A binder for this site on a bacterial recombinase zinc beta ribbon domain-containing protein faces a mixed chemical problem. Aromatic rings lie among acidic and basic side chains, beside backbone that is open to hydrogen bonding. The binder has to cover the rings without leaving buried charges unpaired.

Target sequence: MILGKCPYCSDGNVEVRDKEVSGKKVKLYACSNAHWKTEDGELFELRDDASCEFRIWQNALGKYGKWLTYKEVRELLENETIEVELLSKKYGKKVYYKKFITLNPEYGVSVIWD

Starting nanobody: EVQLVESGGGLVQAGGSLRLSCAASGFTSNYGYWGWYRQAPGKQRVVVASIYIDGFIKYANSVKGRFTISRDNAKNTVYLQMNSLKPEDTAVYYCARDTDGGIPSKYSWGQGTQVTVSS

Folding the sequences together gives this model.
Amino acid sequence: MILGKCPYCSDGNVEVRDKEVSGKKVKLYACSNAHWKTEDGELFELRDDASCEFRIWQNALGKYGKWLTYKEVRELLENETIEVELLSKKYGKKVYYKKFITLNPEYGVSVIWD
Amino acid sequence: EVQLVESGGGLVQAGGSLRLSCAASGFTSNYGYWGWYRQAPGKQRVVVASIYIDGFIKYANSVKGRFTISRDNAKNTVYLQMNSLKPEDTAVYYCARDTDGGIPSKYSWGQGTQVTVSS
């Protein structure tokens, strides 16, 4: 499944890849030109035949209670920056707050804190 | 305040090995970027190896198969195992860290450790 054009290479498309990390199924949204190898399922080395490294884990913002949907990734690829709802737990309370997230060539996605 | 201290540099004959370490003090985040860079005399500082918070690793083509980056999050330390060293690897090696993963990111840098590979 293709979600959009890769923003960092001329001929790549961002596709959905099914992964298993620490026994849990997680999607990786990765450029079609980005390829990794792994021996332990936790560390991923870029392969020699890769010409791109762009990727976003479905759970990249999982620390903030956010798993990225296909729709959100499509919007992010089209608009570069989108607003999402994040969760913080403070003193036993759930607090929802809105932040912009943006594409990043090294991290995939970053939160804009101000 | 975050400070980075590199160690493990030195003089080694071609074909030899060294293990560099970089320890961070004053900050113990479980996320962020670690990188090893090197700068030869008269050259630009270039990336050698990177390890990202999500576990992704990349290497410069010139060191693939010879160098291995690793980390110990409990010790807040990153390592560079350098095998099959060549005279071309001679440089000051720096560790770098971006602990907020933010935009614009600013790295913290160590002071560097000299690696000299004799033929």
């Amino acid at each position: 499944m293709i979600l959009g054009k890769c923003p960092y290479c001329s001929d790549g498309n961002v596709e959905v890849r099914d992964k298993e990390v620490s026994g849990k199924k997680v999607k990786l949204y990765a450029c079609s030109n980005a390829h990794w190898k792994t021996e332990d399922g936790e560390l991923f080395e870029l392969r020699d035949d890769a010409s791109c490294e762009f990727r976003i884990w479905q759970n990249a913002l999982g620390k903030y209670g956010k798993w990225l949907t296909y729709k959100e990734v499509r919007e992010l690829l089209e608009n570069e920056t989108i607003e999402v709802e994040l969760l913080s737990k403070k003193y036993g309370k759930k607090v929802y707050y809105k932040k912009f997230i943006t594409l990043n060539p090294e991290y995939g996605v970053s939160v804009i804190w101000d | 305040e975050v400070q980075l201290v590199e160690s493990g540099g030195g003089l080694v004959q071609a074909g030899g090995s060294l293990r560099l370490s970089c320890a961070a003090s004053g900050f113990t985040s479980n996320y962020g970027y670690w990188g090893w860079y090197r700068q030869a005399p008269g050259k630009q500082r270039v990336v050698v190896a990177s390890i990202y918070i999500d576990g992704f690793i990349k290497y410069a083509n010139s060191v693939k198969g010879r160098f291995t980056i690793s980390r110990d999050n409990a010790k807040n330390t990153v390592y560079l195992q350098m095998n099959s060293l060549k005279p071309e690897d001679t440089a000051v090696y720096y560790c770098a860290r971006d602990t907020d993963g933010g935009i614009p990111s600013k790295y913290s840098w160590g002071q560097g450790t000299q690696v000299t590979v004799s033929s």

Every structure and binding outcome here is a prediction, with no experimental measurement behind it. Numbering is sequential along each chain, not by an antibody scheme.

At the start, the binder's CDR2 supplies most contacts. Its Phe56 lies among target Leu28, Trp36, Phe44, Arg55 and Trp57, its Asp54 and Lys58 pair with target Arg55 and Glu53, and its backbone hydrogen bonds to that of target Phe44. Each design makes one edit to the template, meaning the best design so far.

## Design 1: K58Y

Note that K58Y is predicted to weaken affinity for the target greatly. In the template, CDR2 Lys58 forms a salt bridge with target Glu53. Tyrosine has no positive charge to offer, a likely cause, although the variant has no dependable pose to inspect.

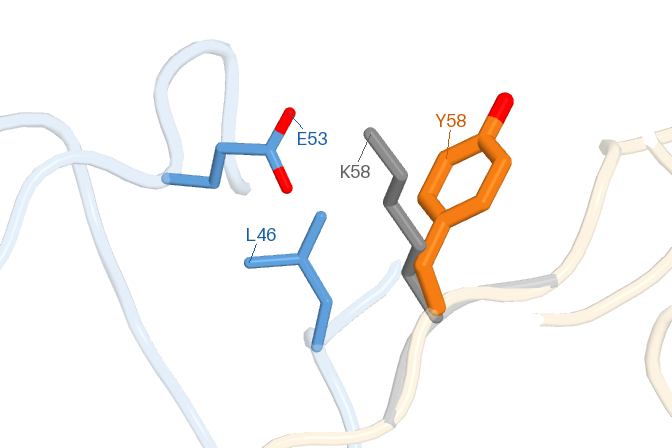
K58Y overlaid on the template's pose, with the old side chain gray, the new one orange, and target Leu46 and Glu53 blue. Here and below, any dashes link polar atoms that lie close in one sampled model; the text follows the consensus of the predictions, so the two can differ.

## Design 2: G101R

Introducing G101R into the binder sharply decreases its predicted affinity. Gly101, in CDR3, only grazes target Tyr107 and Ser110, and with arginine the binder cannot be placed reliably. The loop may need glycine's small size or backbone freedom.

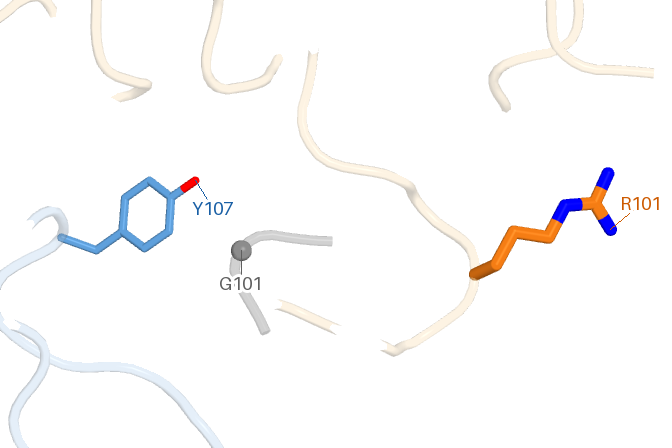
G101R overlaid on the template's pose, near target Tyr107.

## Design 3: K58H

Introducing K58H is expected to lower binding substantially. Histidine is shorter than lysine and mostly neutral, so it probably cannot sustain the CDR2 salt bridge to target Glu53. As with tyrosine, no convincing complex emerges.

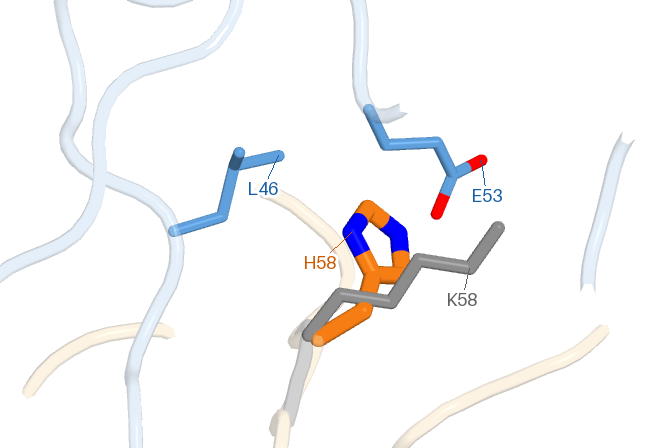
K58H overlaid on the template's pose, near target Leu46 and Glu53.

## Design 4: Y52R

The modelled interface after Y52R is plausibly less stable. CDR2 Tyr52 rests against target Glu106 and Tyr107. Arginine could in principle pair with the glutamate, but its pose is uncertain, suggesting that a flat ring serves better here than a complementary charge.

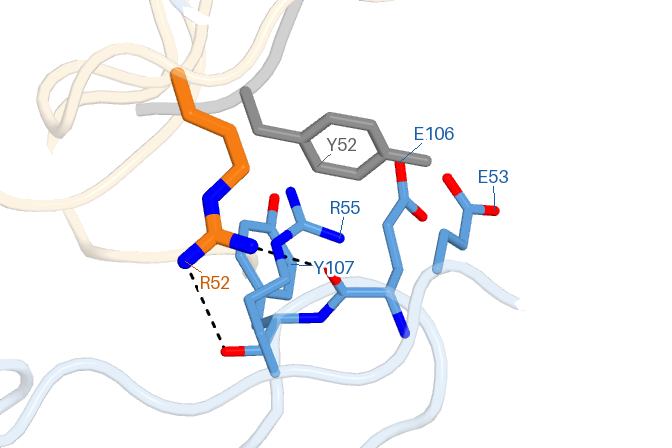
Y52R with target Glu53, Arg55, Glu106 and Tyr107.

## Design 5: N30D

Under N30D, predicted binding is far better. Asn30, in CDR1, has no lasting contact, whereas the similarly sized aspartate forms a salt bridge with target Lys63. In CDR3, Ile103 gains backbone hydrogen bonds to target Val111 and Trp113, while binder Phe56 loses target Leu28. The new charge pair may settle the binder so that the backbones can meet. This design becomes the template.

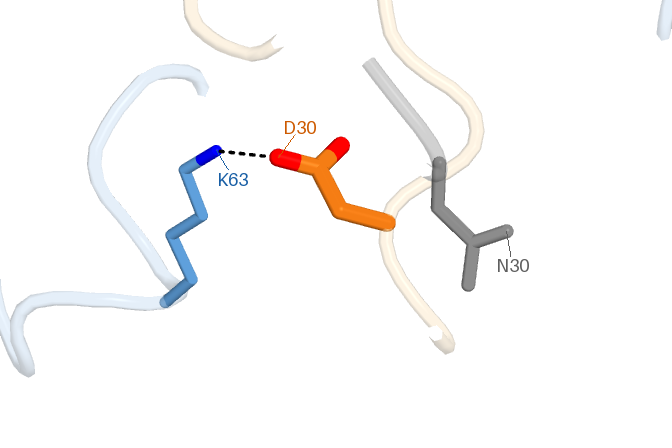
N30D with target Lys63.

## Design 6: F56L

Consider F56L. Relative to the template, predicted affinity is lowered. CDR2 Phe56 touches target Trp36, Phe44 and Arg55, but leucine keeps only Trp36. Binder Ile103 also loses its backbone bonds and its contact with target Ser110. Hydrophobicity alone seems a poor substitute for the broad ring.

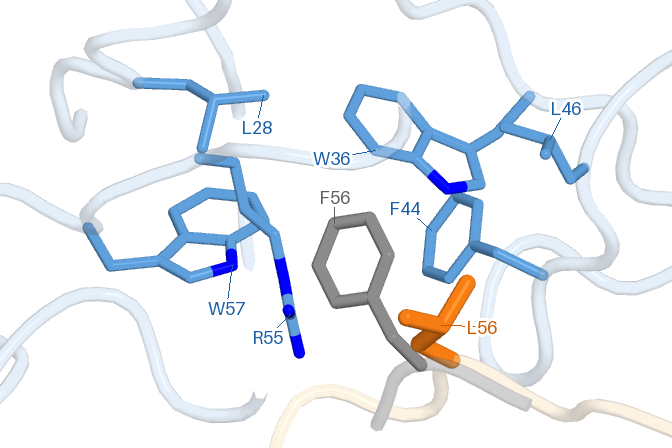
F56L among target residues including Trp36, Phe44 and Arg55.

## Design 7: I103V

Note that I103V weakens computed affinity. CDR3 Ile103 leans on target Ser110 and bonds through its backbone to target Val111 and Trp113, while valine holds no persistent contact. Valine has the same backbone groups, so the longer side chain presumably helps position them.

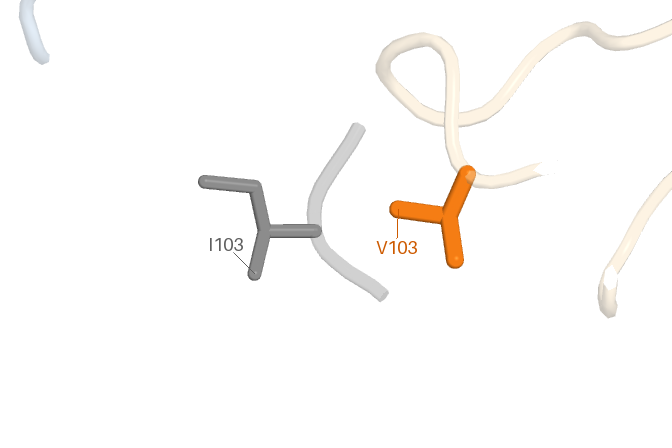
I103V with the old binder overlaid on the new pose and no target residue near enough to draw.

## Design 8: F56M

Introducing F56M into the binder greatly decreases its predicted affinity. At this CDR2 position, methionine retains target Trp36 and Arg55 but loses Phe44. CDR3 contacts change too: binder Asp100 pairs with target Lys63, and the binder's Tyr107 replaces its Asp98 in hydrogen bonding to the target's Tyr107. Binder Ile103 loses target Ser110 and Val111. The gains apparently cannot offset these losses and the exchange of a rigid ring for a flexible chain.

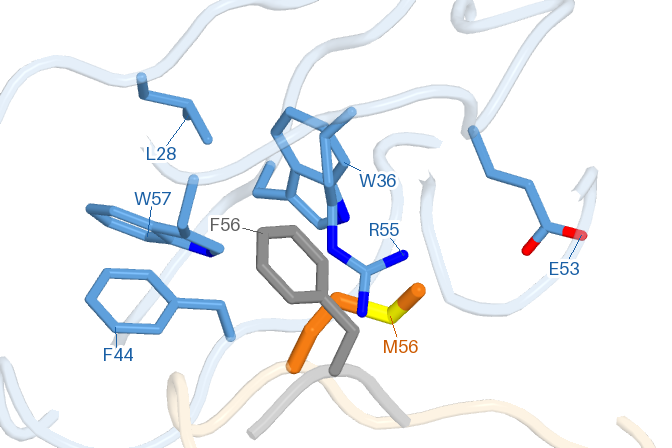
F56M among target residues including Trp36, Phe44 and Arg55.

## Design 9: D30E

Introducing D30E is predicted to lower binding. Glutamate preserves the CDR1 salt bridge to target Lys63, yet binder Ile103 loses its backbone bond to target Trp113. The extra methylene may hold the binder at a less suitable spacing.

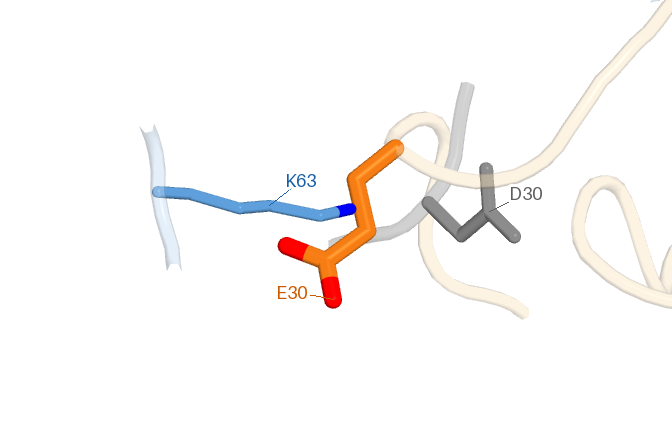
D30E with target Lys63, the old binder overlaid on the new pose.

## Design 10: F56Y

The computed interface after F56Y is plausibly far less stable. The variant has no trustworthy pose, although it adds only a hydroxyl to the CDR2 ring. The space by target Trp36, Phe44 and Arg55 may lack room or a hydrogen-bond partner for that group.

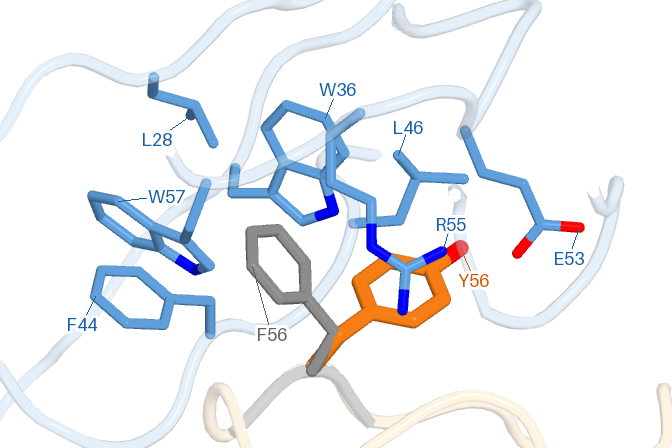
F56Y overlaid on the template's pose, among target residues including Trp36, Phe44 and Arg55.

## Design 11: K58R

Under K58R, predicted binding is essentially unaffected. In the current template, CDR2 Lys58 bridges to target Glu53 and Glu106, and arginine keeps only Glu53. Taken with tyrosine and histidine, this suggests that what matters is a positive charge reaching Glu53. The template retains lysine.

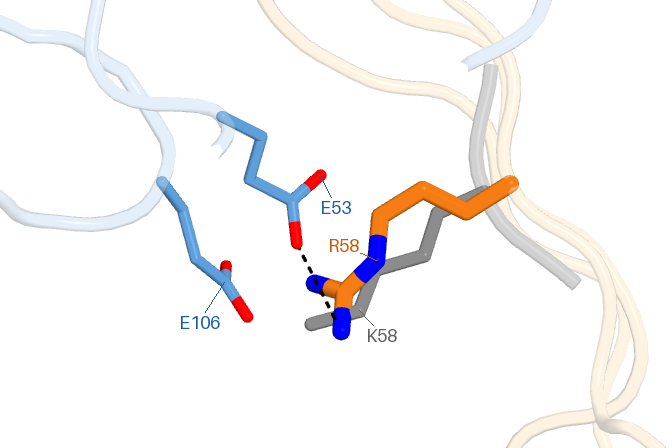
K58R with target Glu53 and Glu106.

## Design 12: I53D

Consider I53D. Relative to the template, expected affinity is much lowered. CDR2 Ile53 has no consistent target contact, and the variant's placement is unresolved, so contacts do not explain the result. One possibility is the cost of stripping water from an unpaired carboxylate.

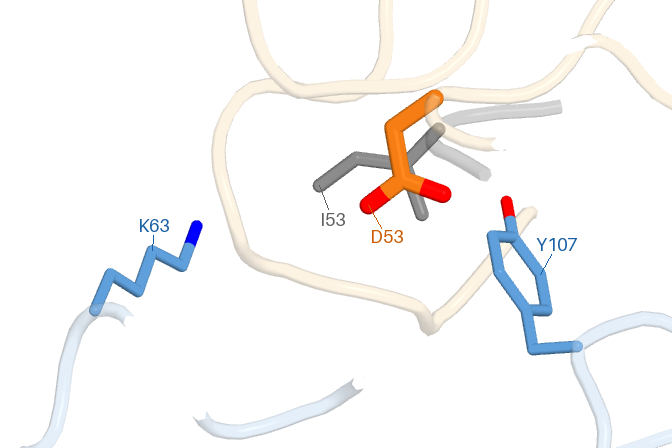
I53D overlaid on the template's pose, near target Lys63 and Tyr107.

## Design 13: D30Q

Note that D30Q severely weakens predicted affinity. Neutral glutamine gives up the CDR1 salt bridge to target Lys63, and binder Ile103 loses target Ser110, Val111 and Trp113. The series at position 30 suggests that charge matters most and length next, since the amides fall further behind aspartate than glutamate does.

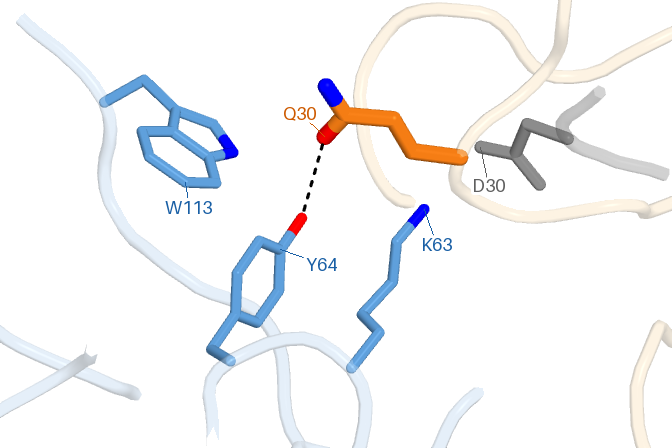
D30Q with target Lys63, Tyr64 and Trp113, the old binder overlaid on the new pose.

## Design 14: Y52F

Introducing Y52F into the binder decreases its modelled affinity. The CDR2 ring still lies against target Glu106 and Tyr107, but the hydrogen bond to Glu106 goes with the hydroxyl. Binder Asp98 also loses its bond to target Tyr107, and binder Ile103 its backbone bonds. The hydroxyl thus appears to help align the wider interface.

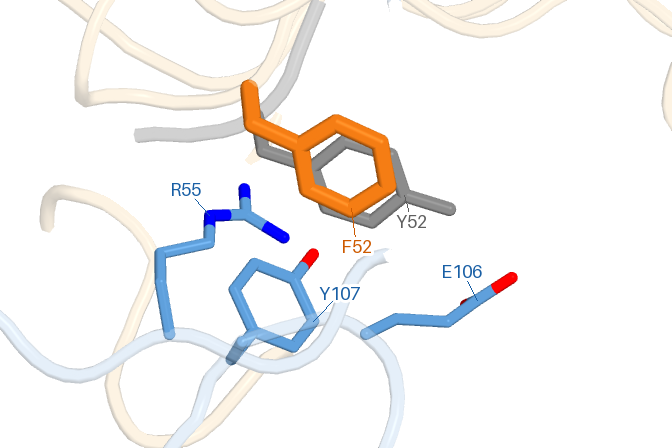
Y52F with target Arg55, Glu106 and Tyr107.

## Design 15: F56E

Introducing F56E is expected to lower binding drastically. The CDR2 ring that met target Trp36, Phe44 and Arg55 is gone, and no reliable arrangement is found. Even with that arginine nearby, a carboxylate probably suits these aromatic surroundings poorly.

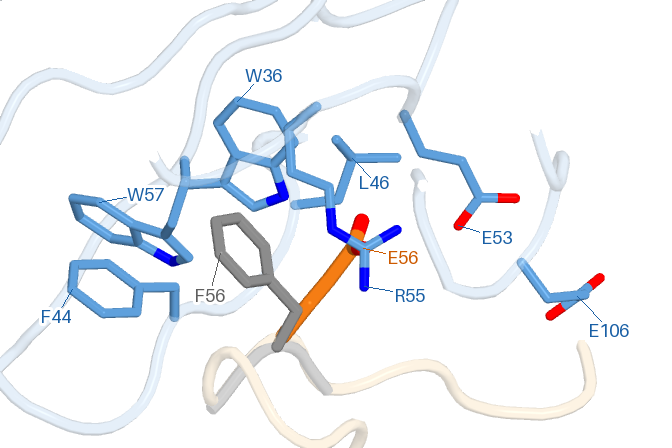
F56E overlaid on the template's pose, among target residues including Trp36, Phe44, Glu53 and Arg55.

## Design 16: G32Y

The modelled interface after G32Y is plausibly more stable. CDR1 Gly32 makes no regular contact, whereas tyrosine lies against target Tyr107. The pose shifts: binder Phe56 regains target Leu28, and target Leu46 gains a backbone bond with binder Ile57 and packing from binder Lys58. Binder Ile103 loses target Ser110, Val111 and Trp113, but the added ring and CDR2 contacts seem to outweigh this. G32Y joins N30D in the template.

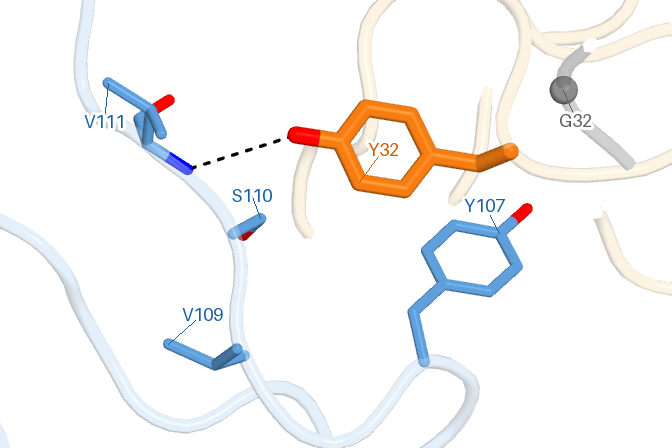
G32Y with target Tyr107, Val109, Ser110 and Val111, the old binder overlaid on the new pose.

## Design 17: T99D

Under T99D, predicted binding is worse. Neither residue at this CDR3 position keeps contact with the target, so the effect is probably indirect. Binder Ser105 and Tyr107 lose hydrogen bonds to target Glu106, and binder Ile103 leaves target Asn104, perhaps because the added charge reshapes the loop.

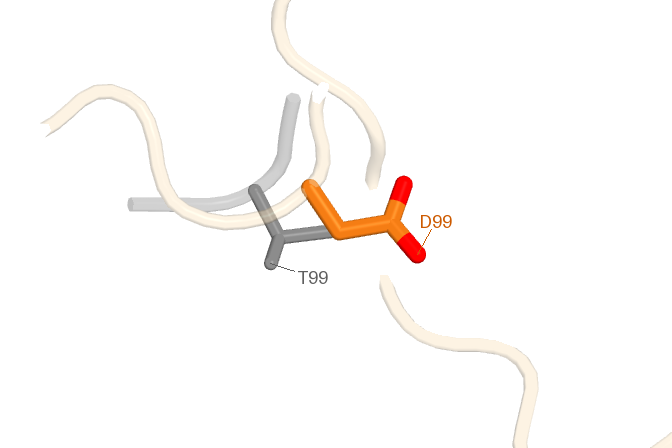
T99D, with no target residue near enough to draw.

## Design 18: I53F

Consider I53F. Relative to the template, predicted affinity is raised. Where CDR2 Ile53 had no stable partner, phenylalanine reaches target Trp57 and Tyr107, aromatic company that may also explain why aspartate fared badly. The pose shifts again. Binder Asp54 exchanges a backbone hydrogen bond to target Trp57 for another hydrogen bond to that residue, and binder Phe56 trades target Leu28 for Leu46 and Glu53. The salt bridge from binder Asp30 to target Lys63 is lost. I53F is kept.

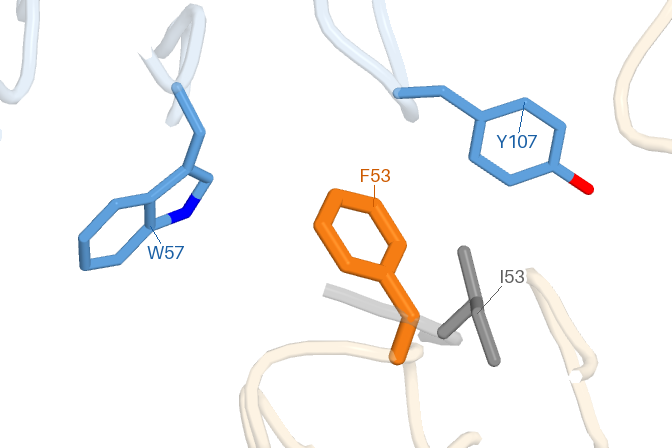
I53F with target Trp57 and Tyr107.

## What the target asks of a binder

The best design carries N30D, G32Y and I53F, and is predicted to bind far better than the start, with a confidently modelled interface.

Final sequence: EVQLVESGGGLVQAGGSLRLSCAASGFTSDYYYWGWYRQAPGKQRVVVASIYFDGFIKYANSVKGRFTISRDNAKNTVYLQMNSLKPEDTAVYYCARDTDGGIPSKYSWGQGTQVTVSS

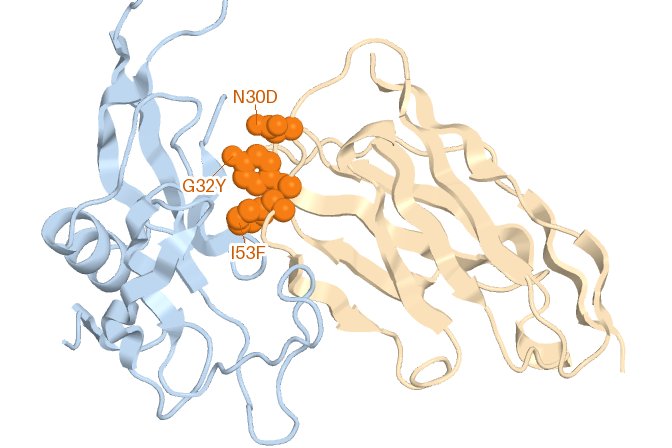
The final complex, with the target pale blue, the binder pale orange, and the side chains from N30D, G32Y and I53F as orange spheres.

The predictions favor an interface built on CDR2, whose backbone pairs with target Phe44. At binder position 56, beside target Trp36 and Arg55, they prefer phenylalanine to leucine, methionine, tyrosine or glutamate. They also favor aromatics at binder positions 32, 52 and 53 around target Tyr107, with the Tyr52 hydroxyl available to target Glu106.

Around these rings, the models favor lysine or arginine at binder position 58 for target Glu53, and binder Asp54, never varied, keeps its pairing with target Arg55. Aspartate is the preferred residue of those tried at binder position 30, although its bridge to target Lys63 is absent from the final pose.

In CDR3, the predictions favor keeping Gly101 and Ile103, whose backbones in the final model bond to target Ser110 and to target Val111 and Trp113, respectively. They argue against arginine at binder positions 52 and 101, aspartate at 53 and 99, a neutral residue at 58, and a shorter side chain at 103.